The target is the methylated-DNA-[protein]-cysteine S-methyltransferase DNA binding domain-containing protein of Crenobacter cavernae.

Target sequence: MTLPNDFTARLAAQLAAVPEGRVVSYGQLSELAGRPRHARHVGQWLKHLPEASGLPWQRVVASDGTIPERGEGRADWQRMLLEEEGVPFKRDGRVDMTLARWIPEG

Starting nanobody, numbered sequentially along the chain: QVQLQESGGGLVQPGGSLRLSCTASESSFRIYRLGWYRQISGKERELVARIKIYAGRTDYSDSVKGRFTITRDNTKNTVYLQMNSLKRGDTAVYYCNARRFPDGKLIDIWGQGTQVTVSS

Backbone model:
């Protein structure tokens, strides 16, 4: 494990709270989990998170709405899952973060 | 490559309960939705209940809301349908369905069906 267990547990908890039809950025998730500016660590954690983990990993995108290519058709899979949730996309294929970004209450 | 195996059907009296299960035979690679459909004799196949794996959201037809519950075993490729307060109108063949997106195409996989008969 390259991340502290308490941070990983907080990442999982915050990710699980992201509602259907909404997304967060890697940096936003890092901040919600209590360690601002750890977006690269969040990306590494998600890279190794199994697709069938039960966590809504698909709801994490880049801050500009980009779905990063990770091989094995994962970007297309993530896009399909988000489309099924009703997440709006721009014409260039990025998530429309103005409409889709989750703003948690309080 | 993926096959669905249903079990738990049978004969039950009105007001009774049954629990159906459906297990995928192999890896659940990019299955995003599992569900139950039924075919009442003389009618088209209709949705009963389904669960989105990644969202966790469940959908129920109006005719079963409050009586049927779909759940999933997170550690297995298994989905359950708990059927309570069964009525004669619930008599049907019940089919498990998995919807997959393994390589950019939507693919539906269907089980063979299991008979549920509600009769006194």
């Amino acid at each position: 494990m390259t991340l502290p267990n308490d941070f990983t547990a907080r990442l999982a908890a915050q990710l699980a709270a992201v509602p259907e039809g909404r997304v967060v950025s890697y940096g936003q998730l890092s901040e919600l989990a209590g360690r601002p500016r750890h977006a690269r660590h969040v990306g590494q954690w998600l890279k190794h998170l199994p697709e069938a983990s039960g966590l809504p990993w698909q709801r994490v995108v880049a801050s500009d709405g980009t779905i990063p290519e990770r091989g094995e058709g994962r970007a297309d899979w993530q896009r399909m899952l988000l489309e099924e949730e009703g997440v709006p996309f721009k014409r260039d294929g990025r998530v429309d973060m103005t409409l889709a970004r989750w703003i948690p209450e309080g | 490559q993926v096959q669905l195996q249903e079990s738990g059907g049978g004969l039950v009296q009105p007001g009774g309960s049954l629990r159906l299960s459906c297990t995928a035979s192999e890896s659940s690679f990019r299955i995003y939705r599992l569900g139950w459909y039924r075919q009442i004799s003389g009618k088209e196949r209709e949705l009963v209940a389904r669960i989105k794996i990644y969202a966790g959201r469940t959908d129920y037809s109006d005719s079963v809301k409050g009586r049927f519950t779909i759940t999933r075993d997170n550690t297995k490729n298994t989905v359950y349908l708990q059927m309570n307060s069964l009525k004669r109108g619930d008599t049907a063949v019940y089919y498990c369905n998995a919807r997959r997106f393994p390589d950019g195409k939507l693919i539906d996989i269907w089980g063979q069906g299991t008979q549920v008969t509600v009769s006194s």

All structures and effects on binding described here are computational predictions, not measurements.

## Design 1: P102L

The edit P102L replaced a proline in the binder's CDR3 that had no lasting contact with the target. Computed binding went up, and this design became the baseline. The leucine made no lasting contact either, but binder L106 now lay against M80 and E84 on a target helix. Proline restricts the backbone, so removing it may have let the loop settle differently.

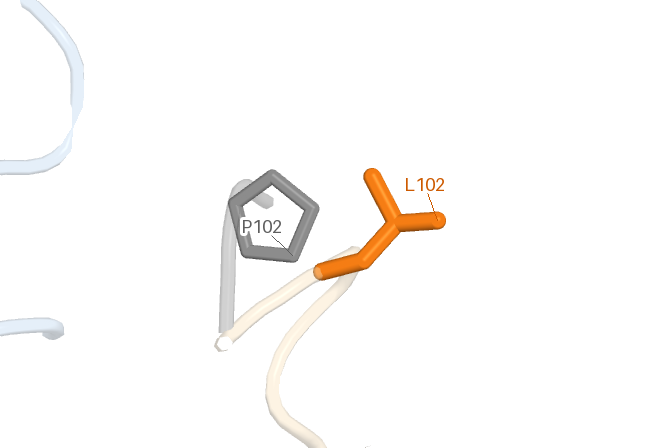
P102L, with no target residue near enough to draw; close-ups show the old side chain in gray, the new one in orange and target residues in blue. Dashes in these pictures mark polar contacts in a single prediction; a bond that most other predictions lack is treated as absent in the text.

## Design 2: R30V

In CDR1, binder R30 formed a salt bridge with target E51, hydrogen-bonded to the backbone of target E72 and rested against target W77. With R30V, predicted affinity fell sharply, and the edit was dropped. The complex could not be modelled with confidence. Valine is short and nonpolar, so it probably could not replace arginine's reach or its polar interactions.

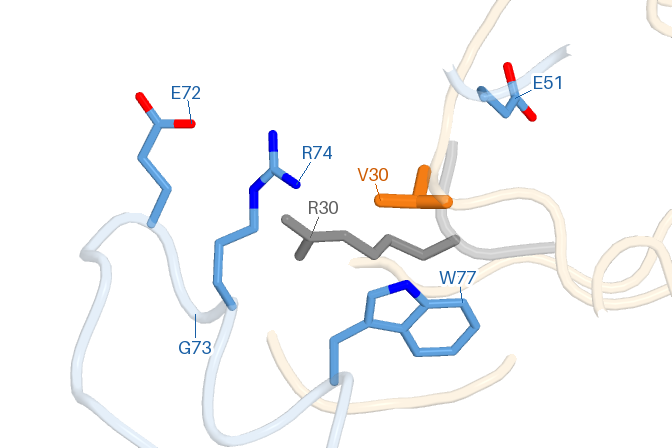
R30V beside target E51, E72, G73, R74 and W77.

## Design 3: R30K

R30K put lysine in place of the same arginine, the binder's link to target E51, E72 and W77. The design scored level with the baseline and was not adopted. Lysine kept the hydrogen bond to the E72 backbone and the contact with W77, but lacked the E51 salt bridge. That bridge therefore seemed dispensable when a long, positively charged side chain preserved the other interactions.

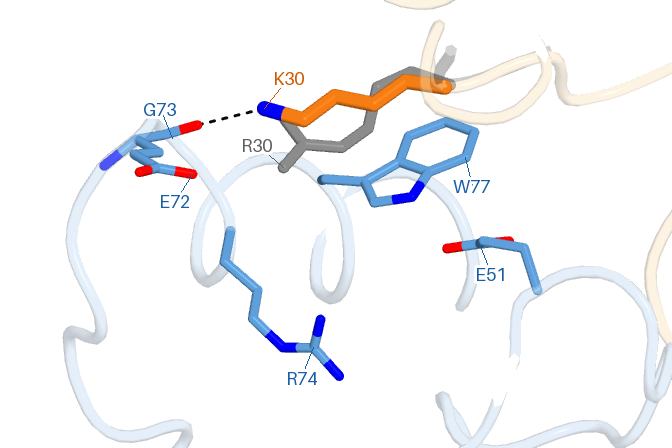
R30K with target E51, E72, G73, R74 and W77 around it.

## Design 4: R57Y

Binder R57, in CDR2, formed a salt bridge with E20 in a target loop. After R57Y, computed binding was essentially unchanged, so arginine stayed. The tyrosine only grazed E20, while binder R30 gained a hydrogen bond to the backbone of target G73. Either the salt bridge contributed little, perhaps because such pairs compete with water, or the new bond offset its loss.

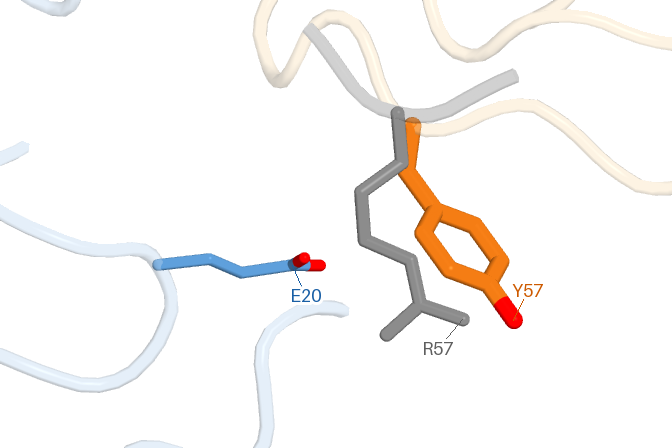
R57Y next to target E20.

## Design 5: R30H

R30H offered an imidazole ring where the binder's arginine had reached target E51, E72 and W77. This design ranked lower than the baseline and was set aside. No reliable binding arrangement emerged. Histidine can donate hydrogen bonds, but it is shorter than arginine or lysine and mostly uncharged at neutral pH, which suggests that polarity alone was insufficient here.

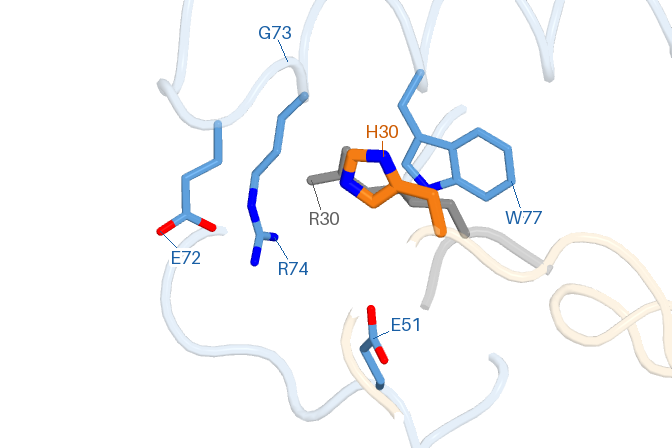
R30H near target E51, E72, G73, R74 and W77.

## Design 6: F101I

In CDR3, the ring of binder F101 lay across D76, W77 and M80 on the target helix. F101I exchanged it for another hydrophobic side chain. Predicted affinity fell, and the baseline was retained. The model could not place the binder confidently, so any explanation is tentative. Isoleucine branches right beside the backbone, and that shape may have suited the loop or the helix surface poorly.

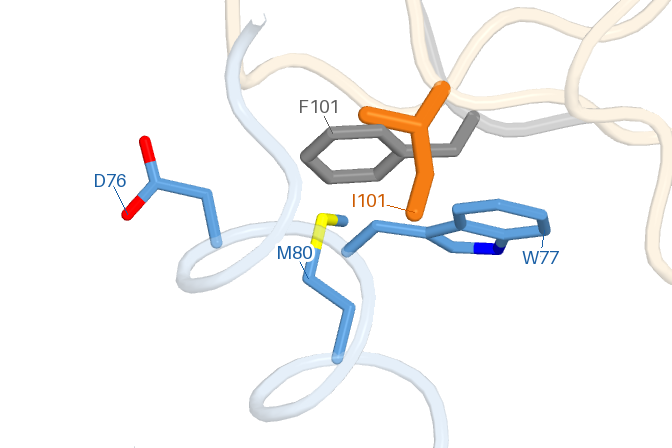
F101I facing target D76, W77 and M80.

## Design 7: K105A

K105A removed a positive charge from the binder's CDR3, at a position with no persistent target contact. The design ranked alongside the baseline and was not carried forward. Alanine also stayed clear of the target, and although binder R30 picked up a hydrogen bond to the target G73 backbone, this brought no evident benefit. The lysine was apparently contributing little.

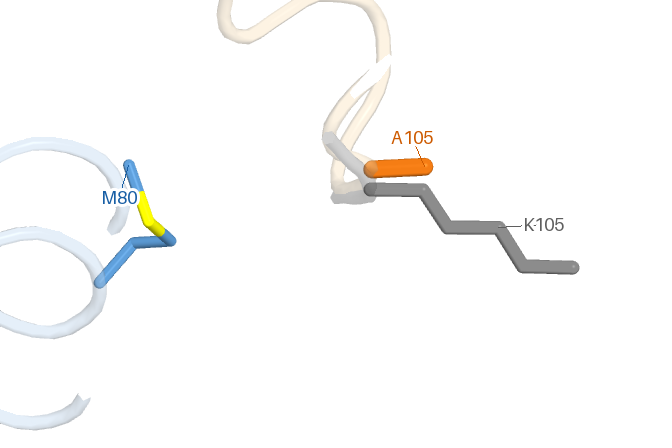
K105A in the vicinity of target M80.

## Design 8: G104Y

Binder G104, also in CDR3, had no side chain and no regular contact with the target. G104Y installed a large aromatic ring there. Predicted affinity held steady, and glycine was kept. The tyrosine did reach target D76, but a ring gains little hydrophobic burial against a charged aspartate, which may be why the added contact made no difference.

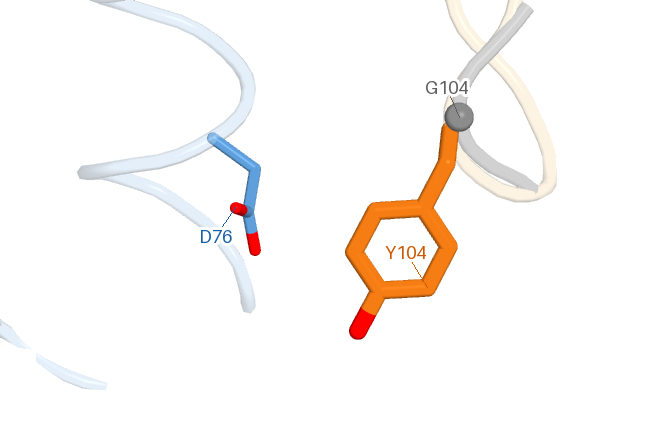
G104Y alongside target D76.

## Design 9: L34M

L34M swapped leucine for the more flexible methionine at a binder CDR1 position that did not engage the target. The design scored about the same as the baseline, which remained in place. Methionine did not engage it either. Binder Y32 lost contact with target L81, and binder L106 with target E84, suggesting that these particular contacts could loosen at little cost.

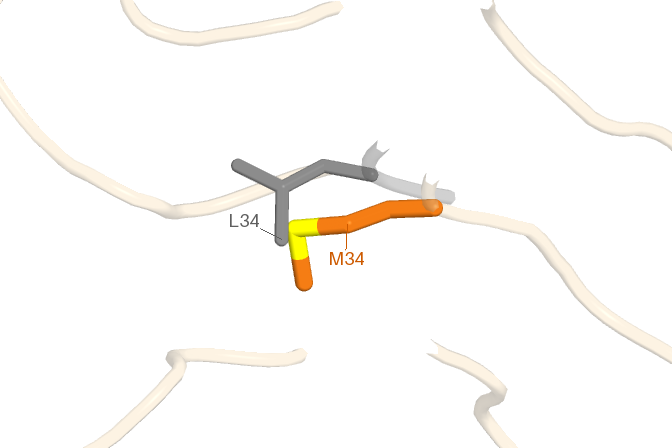
L34M, with no target residue close enough to show.

## Design 10: Y54K

Binder Y54, in CDR2, hydrogen-bonded to the backbone of target E51 and nestled against target E51, W57, W77 and L81. When Y54K replaced it, computed binding went down, and the edit was discarded. The predicted complex was too uncertain to read contacts from. A slender, charged lysine was probably a poor substitute for a broad ring among these largely hydrophobic neighbors, even with a glutamate nearby.

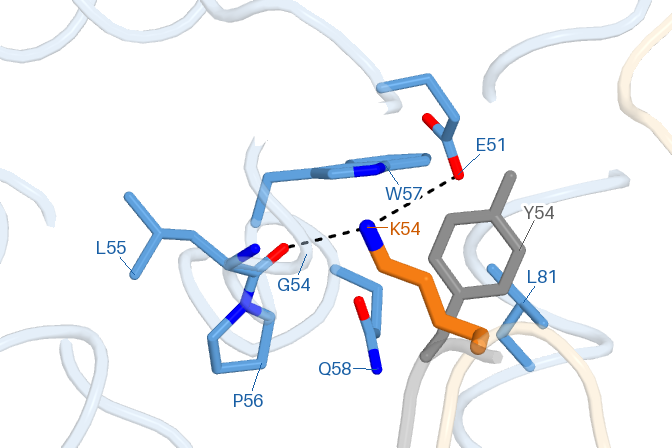
Y54K among target E51, G54, L55, P56, W57, Q58 and L81.

## Design 11: F101N

F101N put a small polar amide in place of the binder ring that covered target D76, W77 and M80. Predicted affinity hardly moved, and phenylalanine was retained. Asparagine still touched W77 and M80. Contacts around target W77 were rearranged: binder Y54 gained a hydrogen bond to it and binder L106 came against it, while binder Y32 moved off it.

Since asparagine was tolerated and isoleucine was not, shape may have mattered more than hydrophobicity. Phenylalanine and asparagine both carry a flat group on an unbranched first carbon.

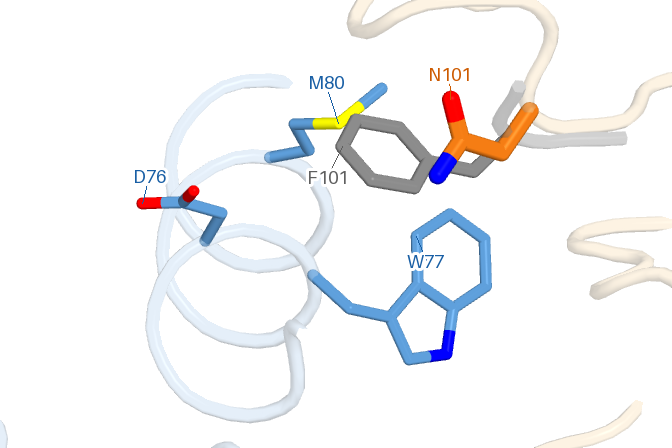
F101N opposite target D76, W77 and M80.

## Design 12: A55G

In the baseline, binder A55 in CDR2 only brushed target R59. A55G removed its methyl group. Computed binding went up by a large margin, and this design became the baseline, carrying P102L/A55G.

The glycine formed a backbone-to-backbone hydrogen bond with G54 in a target loop. Binder R30 also gained a hydrogen bond to the target G73 backbone, while binder Y54 no longer pressed against target E51. The G73 bond had appeared before without benefit, so the pairing of backbones is the likelier explanation. Glycine may have allowed a closer approach, or a backbone turn that alanine disfavors.

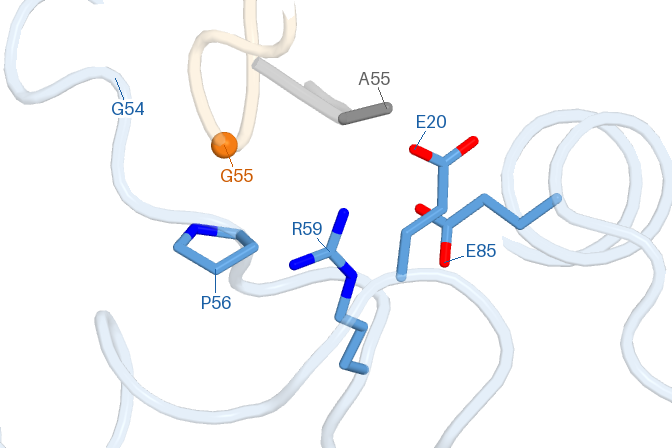
A55G with target E20, G54, P56, R59 and E85.

## Design 13: R30M

Binder R30 now hydrogen-bonded to the backbones of target E72 and G73 and leaned on target W77. R30M substituted a long, uncharged side chain. The design scored below the baseline and was not kept. Methionine preserved the W77 contact but lost the hydrogen bonds, while binder Y54 regained its packing against target E51. Together with the valine, histidine and lysine results, this suggested that the position needed both length and a positively charged hydrogen-bond donor.

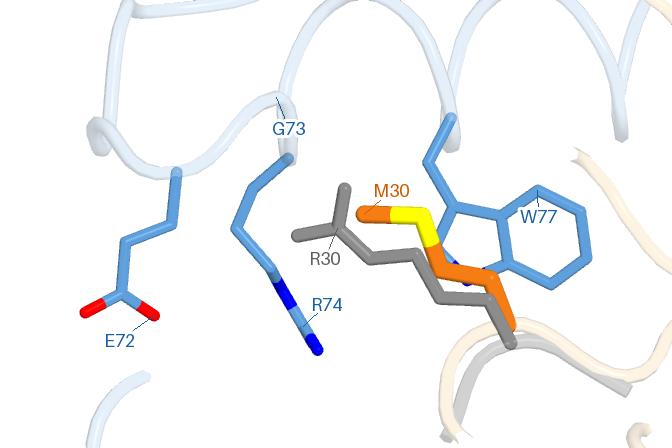
R30M beside target E72, G73, R74 and W77.

## Design 14: S28T

S28T added a methyl group to a serine in the binder's CDR1 that had no sustained contact with the target. Computed binding stayed about level, and the baseline stood. Threonine likewise remained off the interface. Binder Y32 gained contact with target M80 as binder L106 lost contact with target E84, a minor reshuffle that seemed to have no net effect.

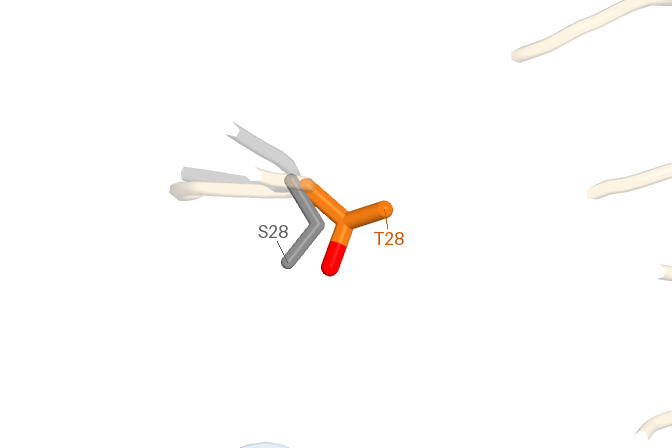
S28T, with no target residue within drawing range.

## Design 15: Y54I

In this baseline, binder Y54 hydrogen-bonded to target E51 and fitted against target G54, L55, W57 and L81. Y54I replaced it with an aliphatic side chain. The design ranked far lower, and tyrosine stayed. Isoleucine touched only target P56 and W57, leaving the hydrogen bond and much of the packing behind. With lysine also disfavored, the site appeared to prefer tyrosine's combination of a broad ring and a hydroxyl.

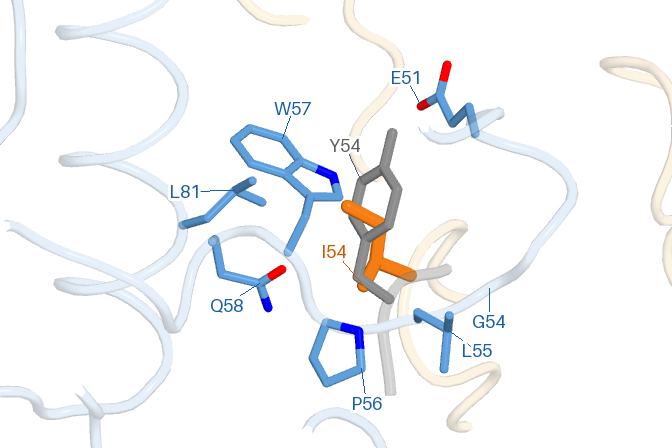
Y54I amid target E51, G54, L55, P56, W57, Q58 and L81.

## Design 16: L106P

Binder L106, in CDR3, rested against M80 and E84 on the target helix. With L106P, predicted affinity rose, and the edit was carried forward. Proline only skimmed those residues, but binder Y32 gained contact with M80 and a hydrogen bond to E84. Meanwhile, binder R30 lost its bond to target G73, and binder Y54 drew away from target L55 and L81. The smaller, more rigid proline may have steadied CDR3 or made room for Y32, though these mixed changes do not establish a cause.

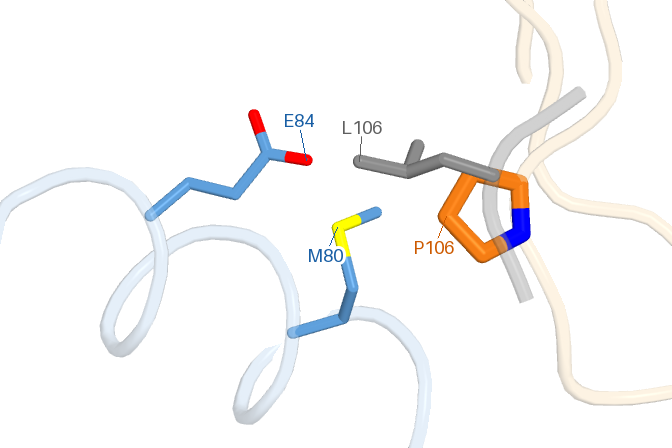
L106P next to target M80 and E84.

## What the predictions favor

The best design overall combined A55G/P102L/L106P. It ranked far higher than the starting nanobody, and its interface was predicted with confidence.

Final sequence: QVQLQESGGGLVQPGGSLRLSCTASESSFRIYRLGWYRQISGKERELVARIKIYGGRTDYSDSVKGRFTITRDNTKNTVYLQMNSLKRGDTAVYYCNARRFLDGKPIDIWGQGTQVTVSS

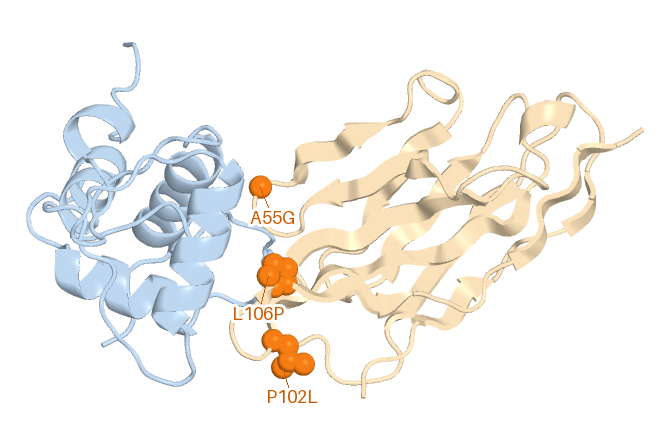
The whole final complex, with the target in pale blue, the binder in pale orange and side chains that differ from the start as orange spheres.

The predictions favor a binder that covers the target helix around W77, M80, L81 and E84 while hydrogen-bonding to the backbone of nearby loops. At binder position 30, they favor arginine or lysine, lying along target W77 and reaching the target E72 backbone. Shorter or uncharged replacements are best avoided. At binder position 54, they favor tyrosine over lysine or isoleucine, hydrogen-bonded to target E51 and set against target W57 and W77. Beside it, glycine at binder position 55 gave the largest predicted gain, apparently by pairing with the target G54 backbone.

Binder position 101 accepted phenylalanine or asparagine against the helix, but disfavored isoleucine. Binder Y32 covered target M80, L81 and E84, and binder K52 paired with target E20, though neither was edited, so their importance is untested. The salt bridge from binder R57 to target E20 appeared replaceable.

In CDR3, the predictions favor leucine at binder position 102 and proline at 106, probably through loop shape, since neither made substantial contact. Proline was thus disfavored at one position and favored at another, and simply adding a contact, as G104Y did, was not enough to raise predicted affinity.